Student: The target is a CBS domain protein, and the site mixes oily methionines, isoleucines and valines with charged side chains, mostly on helices. How does a binder cover the oily parts while accommodating the charges? We start from a minibinder of 64 residues.

Target sequence: MTTVQTILNLKGGDVATGDPSLTVGQICARLAEQRIGAIVMTDEQRHVIGIISERDVVRVIAQHGAEVMAEPAGRFMTRTVVTCTRRDTIDELMDMMTRGRFRHVPVVDGGRLVGIVSIGDVVKHRMADIEREAEEIRNYIATA

Starting binder: SPKKKARKDAKRLEAPMEASYYRYMIGQWKKLEKFYLDFELYDNAALARIHVESFEKKLKEVLQ

Modelled complex:
Amino acid sequence: MTTVQTILNLKGGDVATGDPSLTVGQICARLAEQRIGAIVMTDEQRHVIGIISERDVVRVIAQHGAEVMAEPAGRFMTRTVVTCTRRDTIDELMDMMTRGRFRHVPVVDGGRLVGIVSIGDVVKHRMADIEREAEEIRNYIATA
Amino acid sequence: SPKKKARKDAKRLEAPMEASYYRYMIGQWKKLEKFYLDFELYDNAALARIHVESFEKKLKEVLQ
Repeated sequence: MTTVQTILNLKGGDVATGDPSLTVGQICARLAEQRIGAIVMTDEQRHVIGIISERDVVRVIAQHGAEVMAEPAGRFMTRTVVTCTRRDTIDELMDMMTRGRFRHVPVVDGGRLVGIVSIGDVVKHRMADIEREAEEIRNYIATA
Repeated sequence: SPKKKARKDAKRLEAPMEASYYRYMIGQWKKLEKFYLDFELYDNAALARIHVESFEKKLKEVLQ
């Protein structure tokens, strides 16, 4: 089973971070410029203190109107952030995502942010795992 | 005929391994379908459903 460590080795450990005082408008600009789905809010020691996603921004603007663009993102960010470690499997991440209804999971090591895994990453690697196992079974049948 | 018996015997020996393969694939695609539906990824869920049905048909044929 593919682990978080494997995903980070392939995609890299880069993760967009921000300060909760950034405005919703500044978050939008960063999400669009970096072509990413979420920004992780951290303190100076890189502890995860929140997360805000594209879906969160859309929901917030729909609920509050365009003037919310000037408000600090920290007002609307998710503060109870579910995180994972490098040792977690993609099945464990799928369970986390399902239980919490979120599409991004920050990766922490010793309490510090080291990466992020998206629902797209999980789906991609789960499909690859299925194909690998199927090929092994198919090869066993072919040589038996 | 000896050729008919040999072909039937070979098919009989292959069926449990093929059935195991099809059962495995069905299980994996059902898990993915459920996950896609949970996240409203309906195009992906429809694709997964097609895979499930395809392997279910193959499994049924092998178990005849």

Tutor: The binder lays its second helix along the site, with Y21 and M25 toward one end and F35 and F39 toward the other. Every structure and binding change here is computed, not measured. Each trial alters the best design so far, which we call the reference.

Student: Binder Q28->E: good idea or bad idea for binding?

Tutor: Neither, really. Predicted binding holds steady. Glutamine hydrogen-bonds to target R126 and rests against I130. Glutamate keeps the I130 contact and forms a salt bridge with R126. The cost of pulling water off the charges may cancel their attraction. The reference keeps Q28.

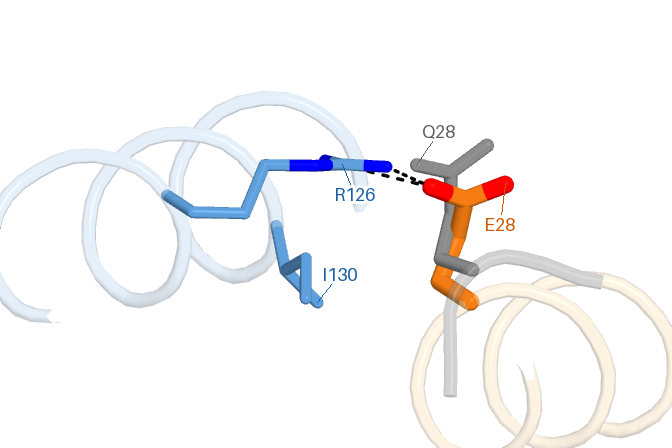
Binder Q28->E beside target R126 and I130, with the old side chain gray, the new one orange and target residues blue. Each close-up shows one of several predicted models, with close polar atoms joined by dashes; a bond that most other predictions lack is treated as absent in the text.

Student: Should I expect F35->L to leave binding intact, or change it?

Tutor: Change it, for the worse, in the prediction. The binder's ring sits against a hydrophobic patch formed by target M94, M97, I119 and V123. Leucine is also oily but probably too small to cover it. The variant has no reliably placed complex, so its contacts are unknown.

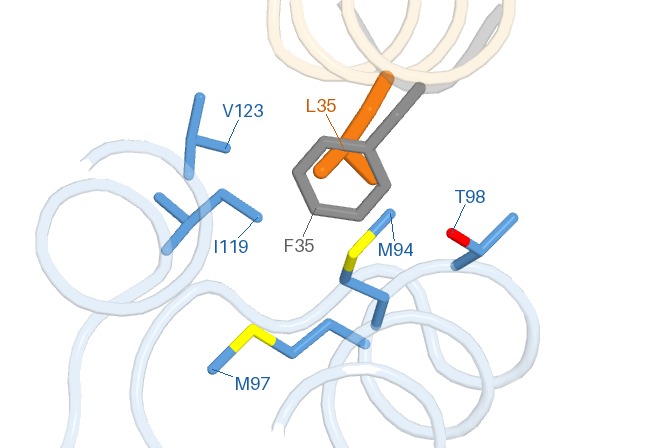
Binder F35->L with target M94, M97, I119 and V123.

Student: Might F39->E bind the target more poorly?

Tutor: Yes, poorer binding is expected. At the end of the binder's second helix, F39 lies against target M97, T98, R101, R103 and I119, and its backbone hydrogen-bonds to R103. Arginines might seem to invite glutamate, but they also offer surfaces for a ring to lie on. Losing that packing is a plausible cause, though the variant's placement is uncertain.

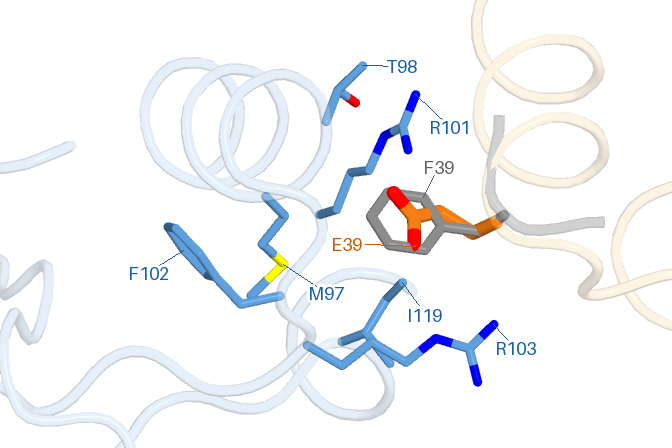
Binder F39->E with target M97, R101, R103 and I119.

Student: How would you tag L41->Y: better, worse or tie?

Tutor: A predicted tie. This binder loop leucine only grazes target R103 and I119, whereas tyrosine settles against I119. That extra contact apparently adds little, and L41 stays.

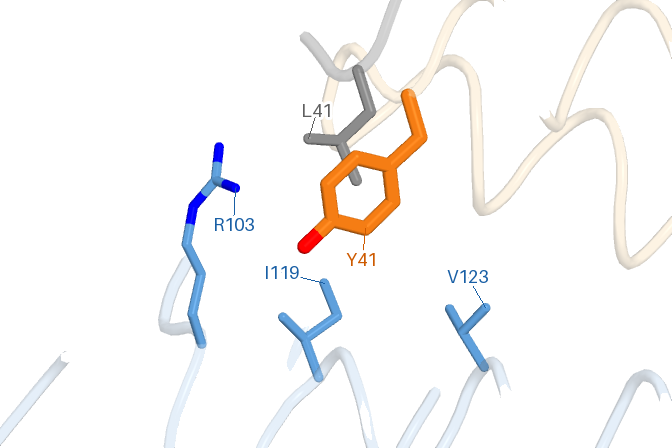
Binder L41->Y with target R103, I119 and V123.

Student: Is F39->Y a good idea or a bad one?

Tutor: A bad one; computed binding drops. Tyrosine retains most of the ring's contacts, trades target T98 for F102, and hydrogen-bonds to the backbone of M97 and F102. Those bonds may not repay the cost of burying a hydroxyl, so a richer set of contacts need not mean a better design.

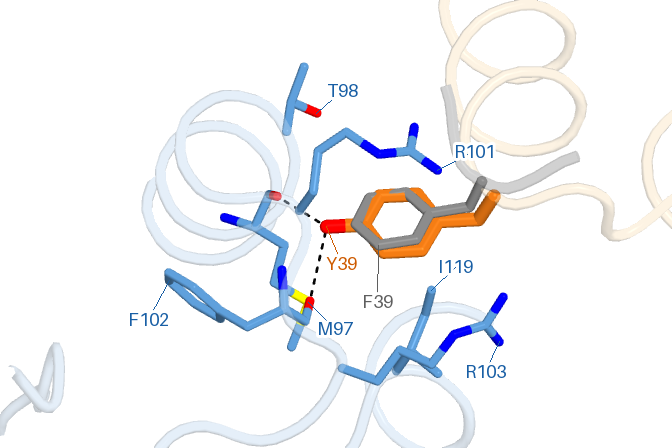
Binder F39->Y with target M97, T98, F102 and R103.

Student: Would F35->I change binding or leave it alone?

Tutor: It should change it for the worse. Isoleucine reaches target M94 but loses M97, I119 and V123. A salt bridge appears between binder E40 and target R55 without making up the difference. As with leucine, a smaller aliphatic group seems a poor replacement for a broad ring.

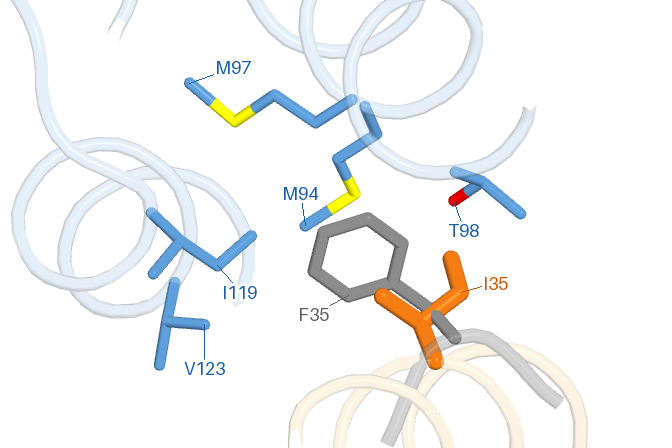
Binder F35->I with target M94, M97, I119 and V123.

Student: Is poorer binding expected from F39->D?

Tutor: Yes, far poorer binding is predicted. No dependable arrangement of the complex emerges, so I can only infer why. Aspartate puts a charge where the ring meets target M97 and I119, and it has even less reach and nonpolar surface than glutamate.

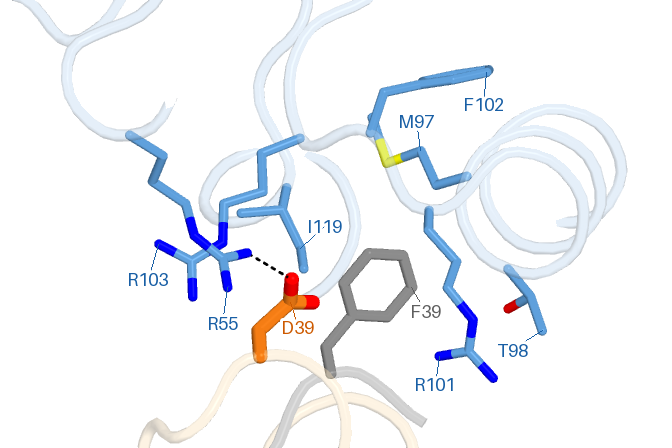
Binder F39->D with target M97, R101, R103 and I119.

Student: Better, worse or tie for M25->F?

Tutor: Better, by a large predicted margin. In the middle of the binder's second helix, methionine touches target I130 and A134. Phenylalanine keeps both and extends to E133 and I137. Alanine's small side chain probably leaves a hollow on the target helix that the ring fills.

Nearby, binder Y21 gains a hydrogen bond to the backbone of target A134 and contact with I141, while binder W29 meets target E131. Binder M17 loses target Y140, and binder Y24 loses target I137. This variant becomes the reference.

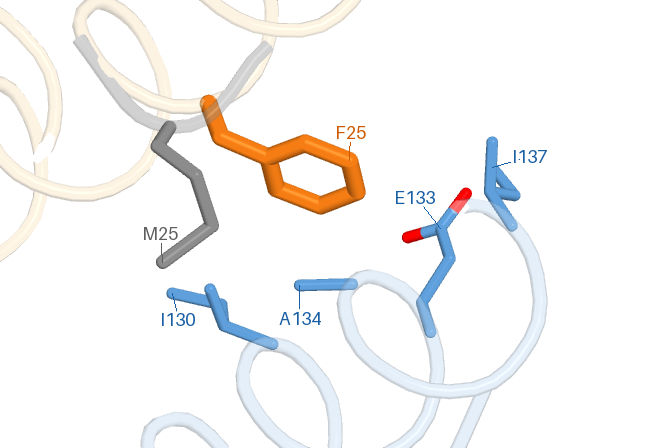
Binder M25->F with target I130, E133, A134 and I137.

Student: With F25 in place, is Y22->L a good or bad idea?

Tutor: Bad; modelled binding drops sharply. Neither side chain makes a lasting contact with the target, so direct contacts don't explain it. Its binder neighbor Y21 loses target A134 and R138, while binder Y24 picks up target E133. Perhaps Y22 helps hold the binder's helix in position.

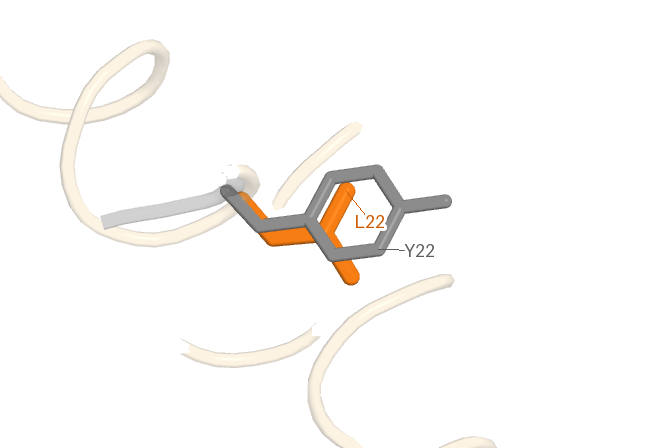
Binder Y22->L, with no target residue close enough to be drawn.

Student: Should Y24->K leave binding intact, or change it?

Tutor: The predicted change is for the worse. Tyrosine only brushes target E133 in the reference, and lysine forms a salt bridge with it. However, binder Y21 again loses its hydrogen bond to target A134 and its packing against A134 and R138. The new charge pair may be worth less than those contacts.

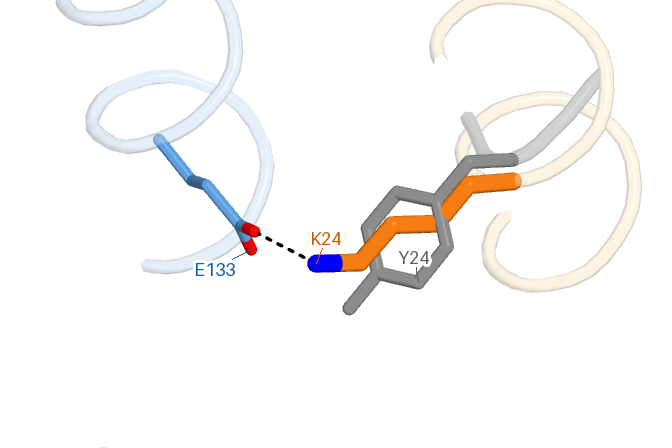
Binder Y24->K with target E133.

Student: Might D38->Y weaken binding?

Tutor: Yes, weaker binding is expected. Binder D38 hydrogen-bonds through its backbone to target R101. Tyrosine preserves that bond, leans on target T98 and R101, and adds a hydrogen bond to the T98 backbone. Binder Y24 also engages target E133. These gains leave the decline unexplained, though removing a negative charge near arginines could contribute.

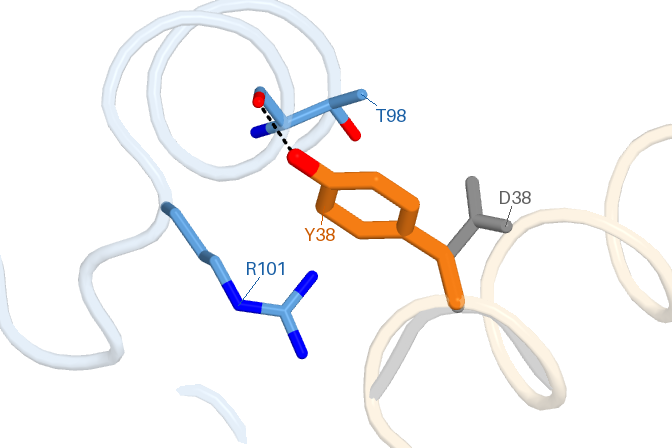
Binder D38->Y with target T98 and R101.

Student: Which tag fits F39->H: better, worse or tie?

Tutor: Worse, and the computed loss is large. Histidine keeps target M97 and I119 and the backbone bond to R103, but stops packing against T98, R101 and R103. Binder D38 loses its bond to target R101, although binder F35 gains target V122. A smaller, more polar ring seems ill suited here.

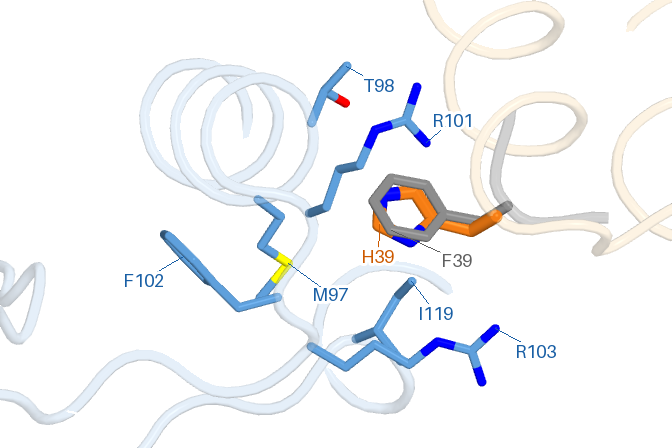
Binder F39->H with target M97, T98, R101, R103 and I119.

Student: What about F35->W, good idea or bad?

Tutor: Neither; predicted binding is about the same. Tryptophan retains target M94, M97 and I119, adds V122, and hydrogen-bonds to T98 and the M94 backbone. Binder L47 also reaches target M127. The patch appears to accept a larger aromatic group without rewarding it, so the reference keeps F35.

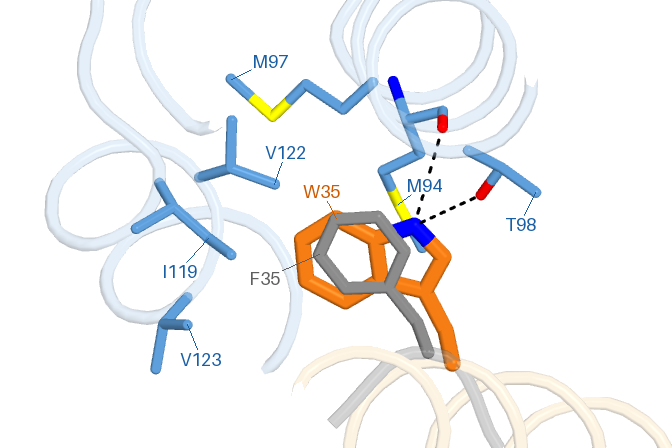
Binder F35->W with target M94, M97, T98, I119 and V122.

Student: Do you expect E18->Q to preserve binding or alter it?

Tutor: Alter it, with a steep predicted fall. Early in the binder's second helix, glutamate just skims target I141, and glutamine has no persistent contact. Binder Y21 lets go of target A134 and R138 as binder Y24 bonds to target E133. So faint a direct contact hardly explains the result; the charge may matter indirectly.

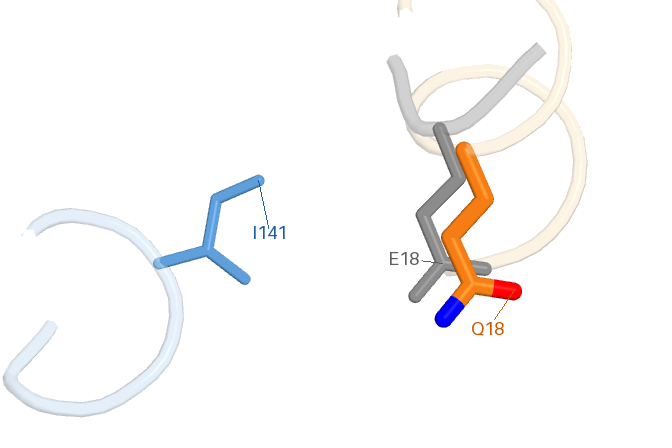
Binder E18->Q with target I141.

Student: Could W29->K bind more poorly than the reference?

Tutor: Yes, it is expected to bind far more poorly. Tryptophan spreads across target M127, I130 and E131, whereas lysine scarcely reaches the first two. Binder Y21 loses its bond to target A134 and contact with R138, and binder F25 loses target E133, despite new contacts from binder M17 and Y24. A slender, charged chain probably cannot replace that wide hydrophobic face.

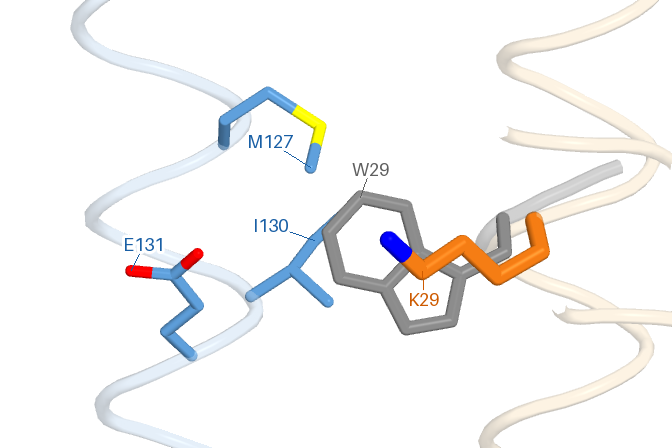
Binder W29->K with target M127, I130 and E131.

Student: Tag F55->I for me: better, worse or tie.

Tutor: Worse, as modelled. F55 lies on the binder's third helix and is only just in reach of target A134; isoleucine makes no regular contact. Once more binder Y21 parts from target A134 and R138 while binder Y24 meets target E133. I infer that F55 may brace the binding helix.

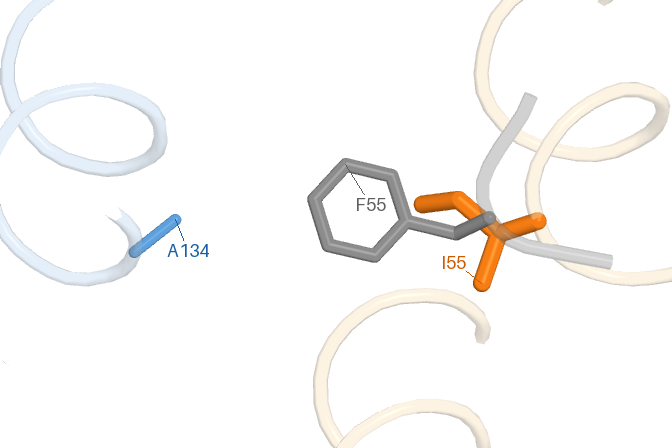
Binder F55->I with target A134.

Student: Is F25->H good or bad for binding?

Tutor: Bad; predicted binding falls a long way. Histidine retains target A134 but gives up I130, E133 and I137. Binder Y21 loses target I137, I141 and its bond to A134, while binder Y24 gains target E133 and A134. Taken with methionine, this suggests the position needs both breadth and hydrophobicity.

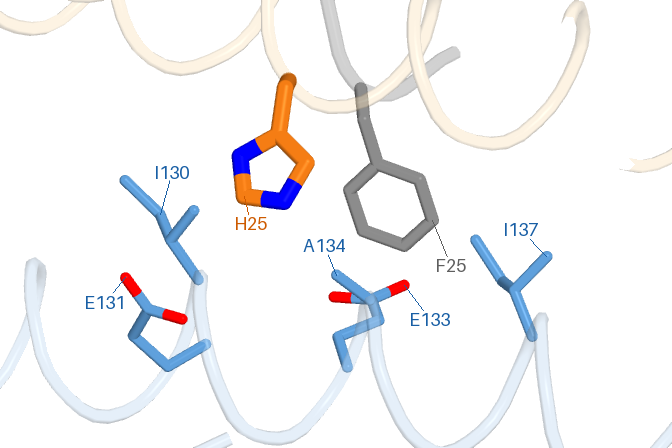
Binder F25->H with target I130, E133, A134 and I137.

Student: On the reference carrying F25, should F39->E leave binding intact or change it?

Tutor: Change it, again for the worse in the prediction. This time the contacts can be read: glutamate keeps the backbone bond to target R103, forms a salt bridge with it and touches I119. Packing against target M97, T98 and R101 disappears. Binder D38 and L41 lose target R101 and I119 respectively, while binder L47 gains target M127. The charge pair apparently cannot pay for the missing ring.

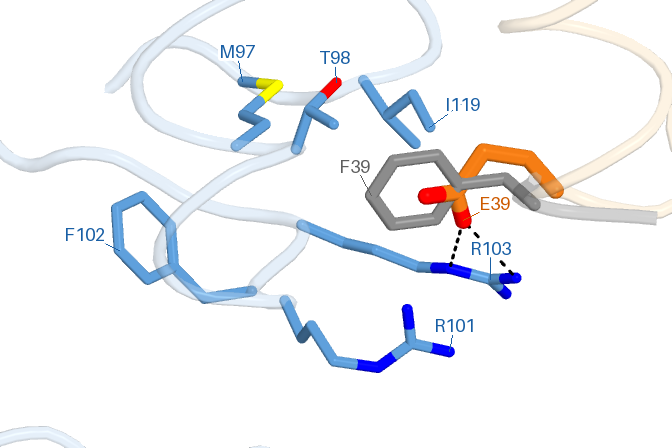
Binder F39->E with target M97, T98, R101, R103 and I119.

Student: Might Q28->K be expected to bind more poorly?

Tutor: No; it is predicted to bind better. Lysine gives up glutamine's hydrogen bond to target R126 and sits near that like charge, but it keeps I130 and forms a salt bridge with E133. Elsewhere, binder Y24 hydrogen-bonds to target E133, binder K31 pairs with target D95, and binder F35 gains target V122.

Since glutamate's bridge to target R126 only ties, the benefit may come from reaching E133 and from the accompanying adjustments. The substitution joins the reference.

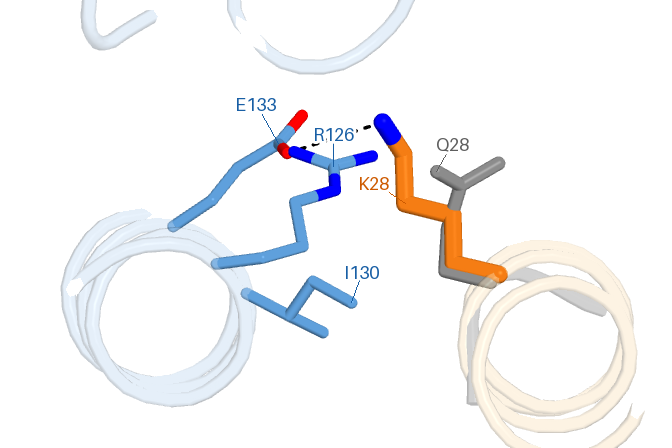
Binder Q28->K with target R126, I130 and E133.

Student: Which design comes out best overall?

Tutor: The one carrying M25->F/Q28->K. Its predicted binding is far better than that of the starting design, and its interface is modelled with confidence.

Final binder: SPKKKARKDAKRLEAPMEASYYRYFIGKWKKLEKFYLDFELYDNAALARIHVESFEKKLKEVLQ

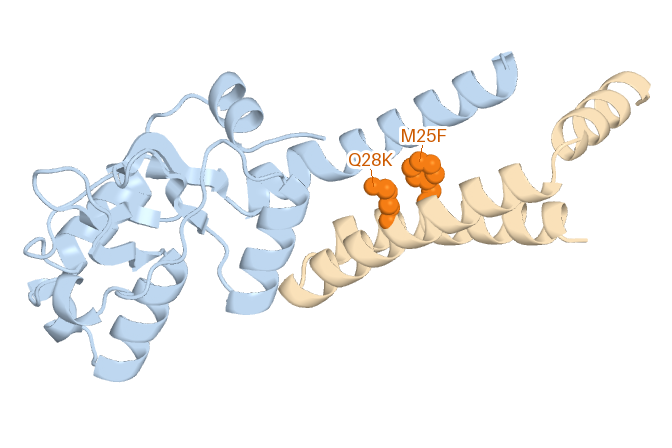
The whole final complex, with the target pale blue, the binder pale orange and the side chains of M25->F/Q28->K as orange spheres.

Student: So what does this target want from a binder?

Tutor: The predictions favor a helix lined with aromatic side chains. Binder position 25 does best with phenylalanine, spanning target I130 to I137, and position 29 prefers tryptophan to lysine over target M127, I130 and E131. Position 35 takes phenylalanine or tryptophan against target M94, M97 and I119. Position 39, beside target M97, R101 and R103, prefers phenylalanine to every replacement tried. Alongside these rings, lysine at binder position 28 is favored, within reach of target E133.

The predictions also favor keeping binder E18, Y22, Y24 and F55. They touch the target lightly or not at all, yet each substitution tried there comes with binder Y21 losing target A134 and R138. Binder D38 is likewise preferred to tyrosine. The things to avoid are smaller aliphatic groups at 35, histidine at 25, polar rings or acids at 39, and new salt bridges that come at the expense of aromatic packing.